# Mutations in an antibody Fv modelled against 1,2-dihydroxynaphthalene dioxygenase

The target was the VOC domain of 1,2-dihydroxynaphthalene dioxygenase from *Pseudomonas putida*.

Target sequence (residues unprefixed): ELGYMGISVKDPDAWKSFAMNMLGLQVLDEGEKDRFYLRMDYWHHRIVVHHSAEDDLEYLGWRVAGKPEFEALGQKLIDAGYKIRVCDKVEAQERMVLGLMKTEDPGGNPTEIFWG

Starting Fv (heavy chain H:, light chain L:, each numbered sequentially): VH: QVQLVQSGAEVKKPGSSVKVSCKASGGTLSSIAFHWVRQAPGQGLEWMGIIHLTGGITYYNQRFKGRVTITADESTSTAYMELSSLRSEDTAVYYCARALEKDYVPTGLAVWGQGTLVTVSS VL: DIVMTQTPLSLSVTPGQPASISCRSSQSVVNGNGVNFLHWYLQKPGQSPQLLIYEASNRASGVPDRFSGSGSGTDFTLKISRVEAEDVGVYYCMQDRELPYTFGQGTKLEIK

Co-folded model of the target and the binder:
Amino acid sequence: ELGYMGISVKDPDAWKSFAMNMLGLQVLDEGEKDRFYLRMDYWHHRIVVHHSAEDDLEYLGWRVAGKPEFEALGQKLIDAGYKIRVCDKVEAQERMVLGLMKTEDPGGNPTEIFWG
Amino acid sequence: QVQLVQSGAEVKKPGSSVKVSCKASGGTLSSIAFHWVRQAPGQGLEWMGIIHLTGGITYYNQRFKGRVTITADESTSTAYMELSSLRSEDTAVYYCARALEKDYVPTGLAVWGQGTLVTVSS
Amino acid sequence: DIVMTQTPLSLSVTPGQPASISCRSSQSVVNGNGVNFLHWYLQKPGQSPQLLIYEASNRASGVPDRFSGSGSGTDFTLKISRVEAEDVGVYYCMQDRELPYTFGQGTKLEIK
Repeated sequence: ELGYMGISVKDPDAWKSFAMNMLGLQVLDEGEKDRFYLRMDYWHHRIVVHHSAEDDLEYLGWRVAGKPEFEALGQKLIDAGYKIRVCDKVEAQERMVLGLMKTEDPGGNPTEIFWG
Repeated sequence: QVQLVQSGAEVKKPGSSVKVSCKASGGTLSSIAFHWVRQAPGQGLEWMGIIHLTGGITYYNQRFKGRVTITADESTSTAYMELSSLRSEDTAVYYCARALEKDYVPTGLAVWGQGTLVTVSS
Repeated sequence: DIVMTQTPLSLSVTPGQPASISCRSSQSVVNGNGVNFLHWYLQKPGQSPQLLIYEASNRASGVPDRFSGSGSGTDFTLKISRVEAEDVGVYYCMQDRELPYTFGQGTKLEIK
């Protein structure tokens, strides 16, 4: 499950493409000059993405519905050329989740994907 | 530290298949991705593909045109690389390798198996 | 596929002298955070490759400080300040920015 998160990015167009095509998020561009919004699914999730001169590091955790969706997203990411690390049970337990994957977004920012 | 131990050398005929194993042992990390790299005699290194031990997420170098299949057995921490429709130019040493683990993404191939010579001859 | 081009392909060096190996990628291998996904390996005769330098400039554990790496984007250099007999082998650069991962052709270093 995803809530509101604030991140700063140098390349908003790369981020929109990543979010839409890899993570399956809806991009909500409300015409604001230096920001836009992301939803993980149609009902529950928003991310505030700010355009800035710096890519500012935040720890971002993204819930997917279950193990099949988790594995499918991992395969989609690697097929698109992104590096991933599928974490072990100890790391997943530290996050209180059943499955955990770590990656970086186009700006090199830490990103986590989980289920359970 | 994690070690990668591969199965022994094999001699194969053209048109057959070979399956090479790579067992990870030592260390405490079970979040391992296995890379496969081959080296023909007197030649450079060629990256073949990757499998993530957990979840079985894979990517294959298109140069093998569907002839390579990489699998893993999480319970034994073992990856397998199978190359089918063998040709004489597939004679090579086949290595498994593991990236240097960093916090969010692995980088570089830091741990290598001892290599498995596969000889394809008629 | 990103093509990695090494120069020279062969190098013959008197012990104690410096050596320098160049690697150029056909596309940038740096991410938005300035991390260069470019690595250097040494394969000594009869051995598996070993990681020397990762992310362009970081020495792997146990690698002597006479080895150094530099460069960014598409142009990278591995330097050995004083070549020793144990440095003989083939040096490879490798990128893991984009799949499939690719190696340079290798640079064979020999002692005169």

All structures and binding outcomes here were computed predictions, not experimental measurements.

## Mutant 1: H:T54D/H:T58Y

In CDR-H2, H:T54 rested against V86, and H:T58 hydrogen-bonded to Q75 through its backbone. Predicted binding was essentially unchanged with aspartate and tyrosine, so the starting Fv remained the parent sequence. Both new residues kept the old contacts. A backbone bond needs no particular side chain, which may explain the tolerance at H:58.

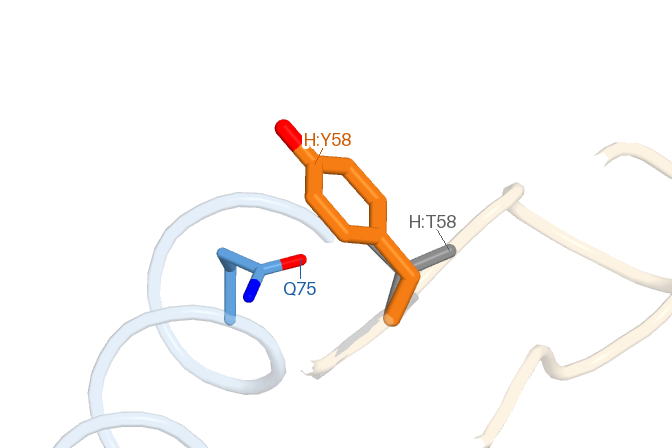
H:T58Y beside Q75, with the old side chain gray, the new one orange and the target blue. These views use one predicted model apiece and draw its polar contacts as dashes; the text goes by what most predictions agree on, which may be fewer bonds.

## Mutant 2: H:S31Y/H:Y104W

H:S31 hydrogen-bonded to R85 and touched C87 and D88. In CDR-H3, H:Y104 lay against K102, P110, T111 and E112, hydrogen-bonding to E112. Enlarging both gave neither a predicted gain nor a loss, and neither mutation was kept.

H:Y31 lay along V86 to K89 without the R85 bond. H:W104 lost the E112 bond but reached Y59 and bonded to R85 and the T103 backbone, so new contacts may have offset lost ones.

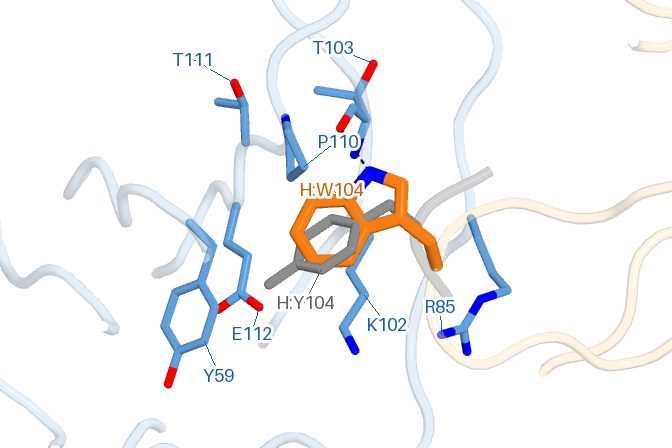
H:Y104W among Y59, R85, K102, T103, P110 and E112.

## Mutant 3: H:T28H/H:I57G

H:T28 grazed D88, while H:I57 covered I84 and the helical residues G74, Q75 and I78. The mutant was a comparable predicted binder, and the parent sequence stayed. H:H28 found no lasting partner, and H:G57 only brushed Q75 and I78. New packing of H:H52 against I78 possibly compensated for the missing isoleucine.

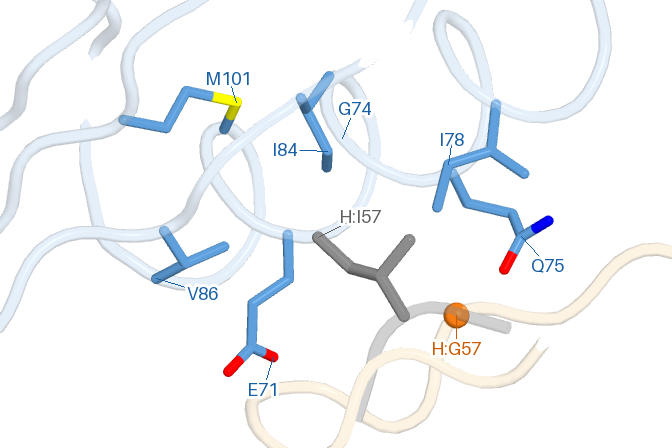
H:I57G facing G74, Q75, I78 and I84.

## Mutant 4: H:Y104F/L:L99Y

These mutations removed the hydroxyl of H:Y104, the partner of E112, and enlarged L:L99, which touched I78 from CDR-L3. The result was probably a predicted loss and was set aside. No reliable complex emerged, so the missing E112 hydrogen bond was only a tentative explanation.

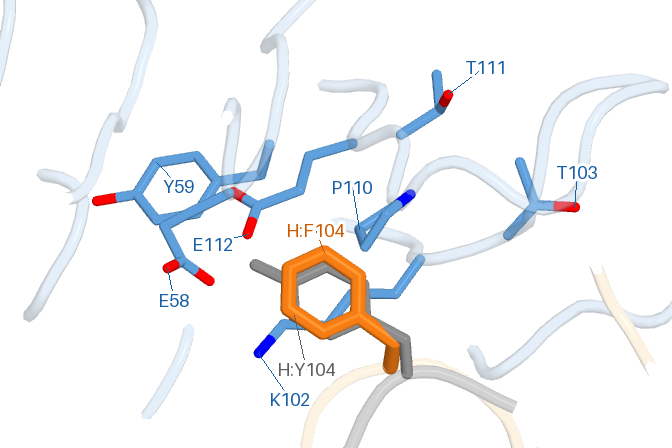
H:Y104F near Y59, K102, P110 and E112.

## Mutant 5: H:T54I/L:L99Y

H:T54, against V86, became isoleucine, and L:L99, against I78, became tyrosine. This slightly better predicted binder became the parent sequence. H:I54 extended to D88 and L:Y99 to G81, each keeping its earlier partner, while H:D103 formed a salt bridge with R85. Broader packing plausibly helped, though neither mutation was tested alone.

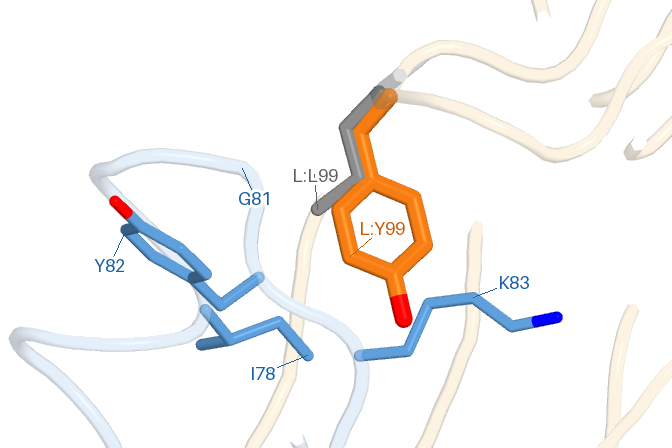
L:L99Y beside I78, G81, Y82 and K83.

## Mutant 6: L:V29L/L:G32A

In CDR-L1, L:V29 had no lasting target contact, and L:G32 skimmed G107 and G108. Lengthening both brought a predicted gain, and the pair was carried forward.

L:A32 settled against G107, L:L29 stayed off the target, and H:E101 gained a salt bridge with R85. A methyl group may suit the exposed backbone of this glycine-containing target loop, although the leucine could have contributed by shaping CDR-L1.

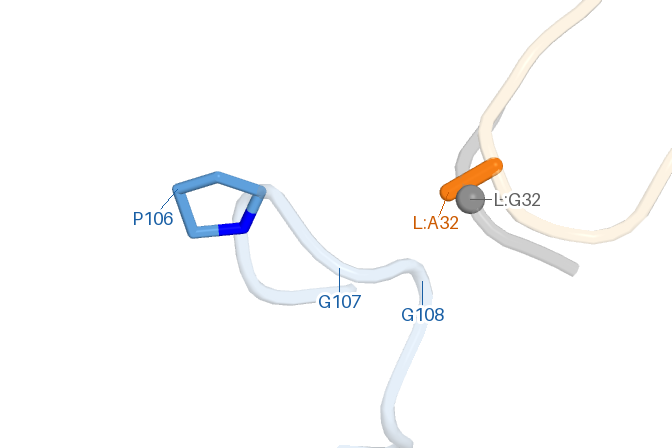
L:G32A next to P106, G107 and G108.

## Mutant 7: H:S31F/H:I54T

Phenylalanine replaced H:S31, which bonded to R85, and H:I54, on V86 and D88, reverted to threonine. The mutant was a poorer predicted binder and was dropped. H:F31 made no stable target contact, H:T54 kept only V86, and the H:E101 salt bridge disappeared. Either mutation could have been responsible.

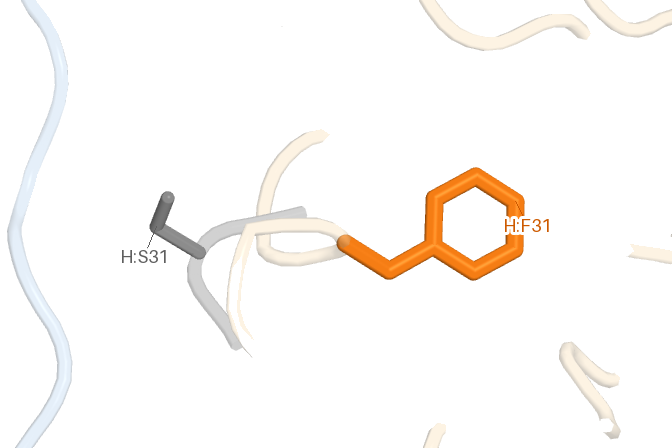
H:S31F, with the old binder laid onto the new pose and no target residue close enough to draw.

## Mutant 8: H:Y104W/H:T107V

H:Y104 sat against K102, P110 and E112, and H:T107 lightly touched K83. Changing both produced a predicted loss, leaving the parent sequence in place. H:W104 bonded to the T103 backbone instead of E112, H:V107 had no persistent contact, and H:S31 let go of R85. The indole may have substituted imperfectly for tyrosine, but the valine's share was unresolved.

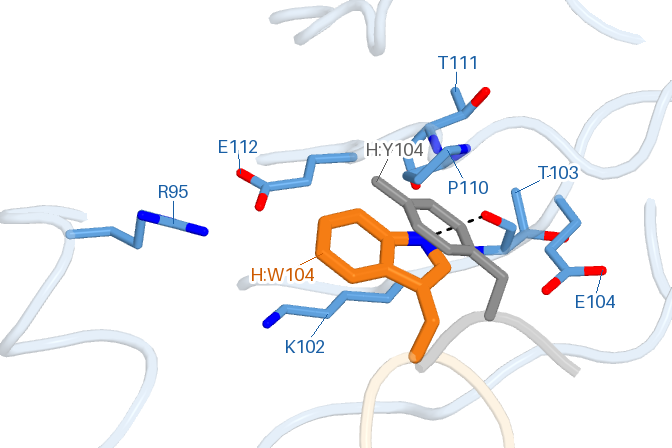
H:Y104W among K102, T103, P110 and E112.

## Mutant 9: L:D96W

L:D96 in CDR-L3 formed a salt bridge with K83. Tryptophan there caused a large predicted loss and was rejected. The complex could not be modelled with confidence, but a bulky neutral ring presumably deprived the lysine of its charge partner and may have crowded it.

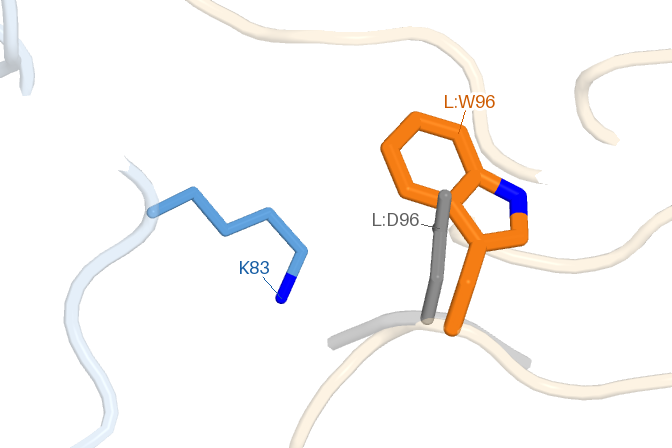
L:D96W beside K83.

## Mutant 10: H:T107Y

H:T107, at the fringe of K83, became tyrosine. This made a poorer predicted binder, so threonine stayed. The ring only grazed K83 and E104, while H:S31 lost R85 and H:I54 lost D88. The added bulk seemed to shift the interface without supplying useful packing of its own.

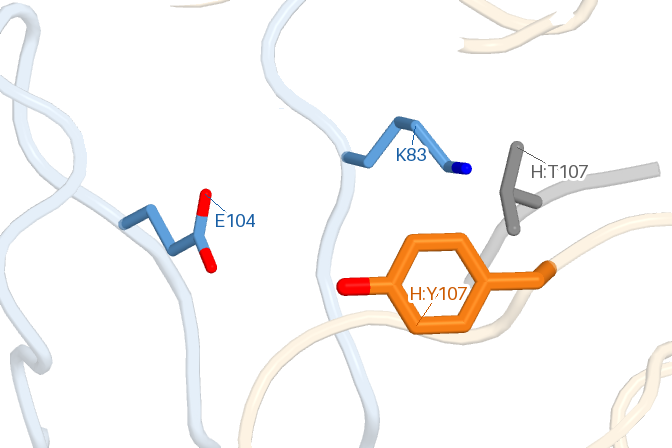
H:T107Y near K83 and E104.

## Mutant 11: H:Y104F/L:Y101L

Two tyrosines were replaced: H:Y104, bonded to E112, and L:Y101, in marginal contact with K83. A predicted loss followed, and the parent sequence was retained. The binding geometry was too uncertain to interpret. Phenylalanine's missing hydroxyl was again a candidate cause, inseparable from the light-chain mutation.

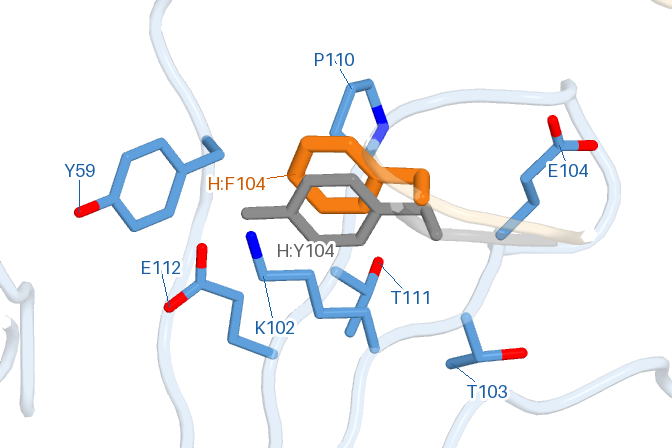
H:Y104F with K102, P110, T111 and E112.

## Mutant 12: H:I57T/H:V105I

H:I57 covered G74, Q75, I78 and I84, and H:V105 touched K83 and E104. The mutant was discarded as a poorer predicted binder. H:T57 kept only Q75 and I78, H:I105 added T103, and H:S31 lost R85. Since glycine at H:57 had been tolerated in another pairing, reduced packing there was an incomplete explanation.

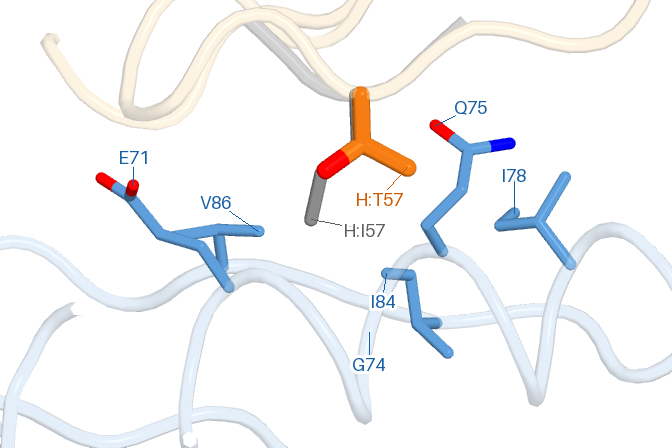
H:I57T facing G74, Q75, I78 and I84.

## Mutant 13: H:L29S

H:L29 in CDR-H1 had no regular contact with the target. Serine gave a predicted gain and entered the parent sequence. H:S29 just reached D88, while H:E101 lost its salt bridge with R85. A small polar residue may have helped the loop settle beside the aspartate, but the contacts did not clearly explain the gain.

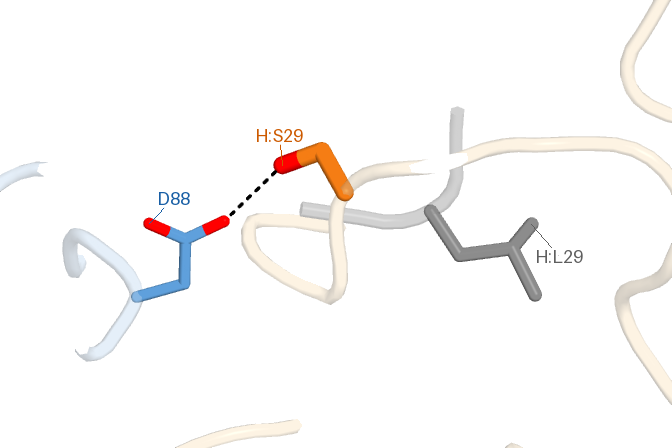
H:L29S near D88.

## Mutant 14: H:L100I/L:F37L

H:L100 in CDR-H3 lay off the target, and L:F37 in CDR-L1 by now only brushed K83. Together the mutations made a better predicted binder, and both were kept.

Neither new residue added target contacts, but H:V105 now packed against T103 and L:D96 against K83. The benefit was probably indirect, through the positioning of neighbouring loops.

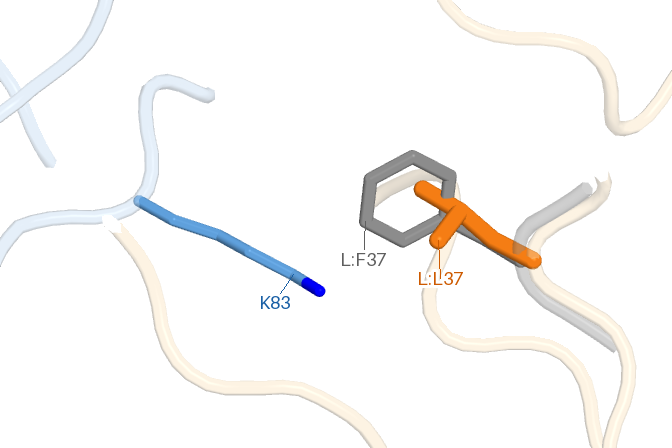
L:F37L near K83.

## Mutant 15: L:N33H/L:Y99V

L:N33 touched G108 and hydrogen-bonded to its backbone, while L:Y99 leaned on I78. The outcome was a predicted loss, and neither mutation was adopted. L:H33 preserved the G108 contacts and added a bond to E104, but L:V99 scarcely reached I78 and G81. Valine may have been too short, although histidine could also have carried a cost.

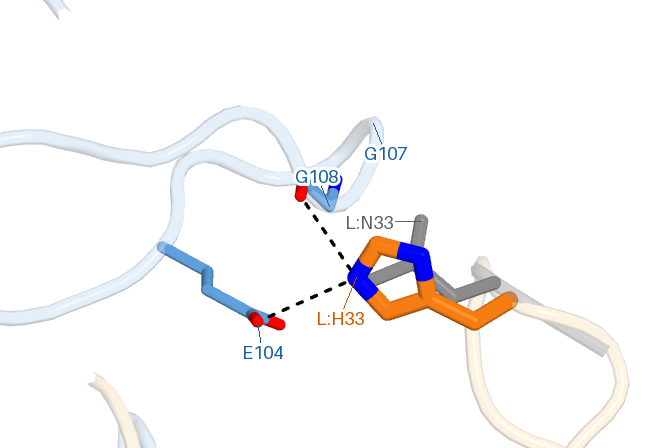
L:N33H beside E104, G107 and G108.

## Mutant 16: H:T58R/H:Y104K

Positive side chains replaced H:T58, backbone-bonded to Q75, and H:Y104, set against K102, P110 and E112. The parent sequence stood, as this was a poorer predicted binder.

H:R58 kept the Q75 bond. H:K104 made only a backbone bond to R85, and H:D103 lost its R85 salt bridge. A flexible cation likely fitted badly beside the target's K102, though its effect was not isolated.

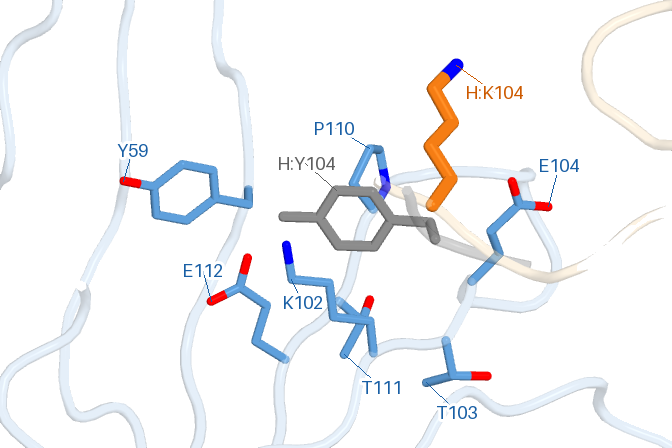
H:Y104K among K102, P110 and E112.

## Mutant 17: H:H52F/H:Y104F

H:H52 packed against I84 and V86 and bonded to the I84 backbone, while H:Y104 bonded to E112. Phenylalanine at both sites made a far poorer predicted binder, which was not kept.

The rings retained their packing, with H:F52 adding I78 and H:F104 adding Y59, but both hydrogen bonds vanished. Extra nonpolar contact apparently could not make up for unpaired polar groups.

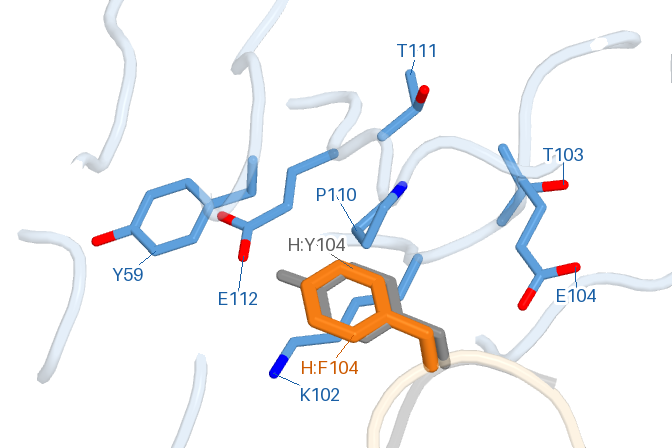
H:Y104F among Y59, K102, P110 and E112.

## Mutant 18: H:Y104W/L:N33H

This pair altered H:Y104, bonded to E112, and L:N33, bonded to the G108 backbone. It gave a predicted loss and was abandoned. H:W104 spread onto Y59 and E104 without bonding to E112, and L:H33 again added a bond to E104. H:K102 lost its backbone bond to R85 and H:D103 its salt bridge there, so polar losses may have outweighed the additions.

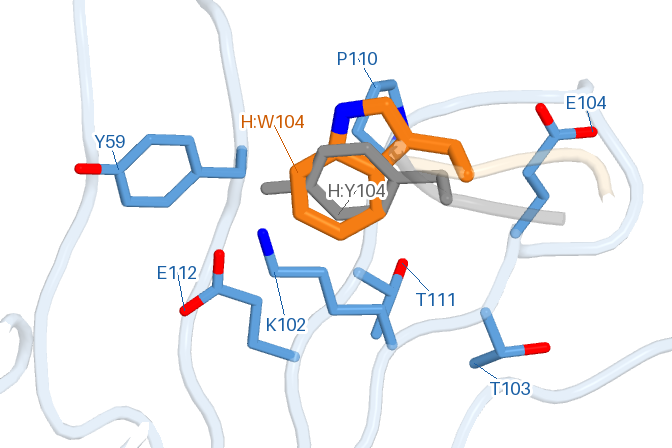
H:Y104W with Y59, K102, E104, P110 and E112.

## Mutant 19: H:Y104D

Aspartate replaced the H:Y104 ring that lay against K102, P110 and E112. The predicted loss was large, and tyrosine was retained. H:D104 formed a salt bridge with K102 but sat close to the negative E112, and backbone bonds from H:K102 and H:D103 to R85 disappeared. Repulsion and removal of the ring likely outweighed the new ion pair.

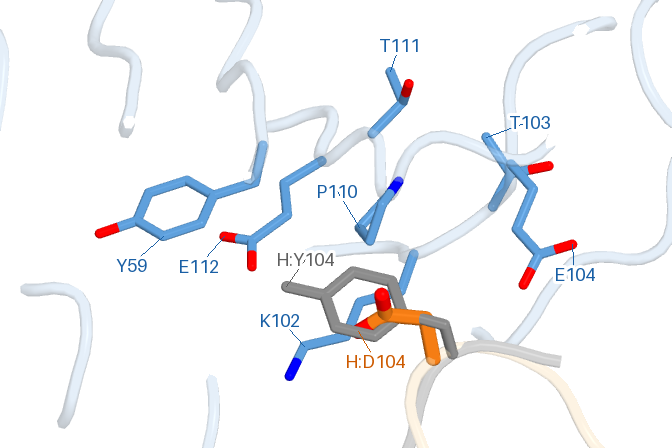
H:Y104D beside K102, P110 and E112.

## The final sequence and what the predictions favored

Mutant 14 was the best overall, a far better predicted binder than the starting Fv, with a moderately confident modelled interface. It carried H:L29S/H:T54I/H:L100I/L:V29L/L:G32A/L:F37L/L:L99Y.

Final sequence: VH: QVQLVQSGAEVKKPGSSVKVSCKASGGTSSSIAFHWVRQAPGQGLEWMGIIHLIGGITYYNQRFKGRVTITADESTSTAYMELSSLRSEDTAVYYCARAIEKDYVPTGLAVWGQGTLVTVSS VL: DIVMTQTPLSLSVTPGQPASISCRSSQSLVNANGVNLLHWYLQKPGQSPQLLIYEASNRASGVPDRFSGSGSGTDFTLKISRVEAEDVGVYYCMQDREYPYTFGQGTKLEIK

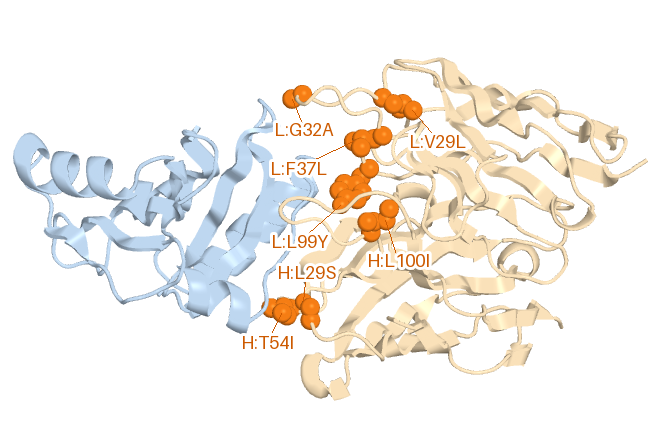
The whole final complex, with the target pale blue, the binder pale orange and side chains that differ from the start as orange spheres.

The predictions favored keeping the central polar contacts and adjusting their surroundings. The clearest preferences were an acidic L:D96 against K83 and tyrosine at H:104, whose ring covered K102 and P110 while its hydroxyl could pair with E112. CDR-H3 also held K83 and R85 through backbone bonds, with H:D103 forming salt bridges to R85 and K102. H:H52 combined packing with a bond to the I84 backbone.

Around these, the favored design placed large hydrophobic or aromatic side chains on nonpolar patches: H:I54 on V86, and H:I57, H:Y59 and L:Y99 on I78. Compact residues lined the edges, with H:S29 bonded to D88 in the final model, H:S31 to R85 and L:N33 to G108, and L:A32 against G107. Several gains involved residues with little direct contact, mostly changed in pairs.

The predictions argued against bulky rings at L:96 or H:107, charge at H:104, and trading the hydrogen bonds of H:H52 and H:Y104 for more nonpolar packing.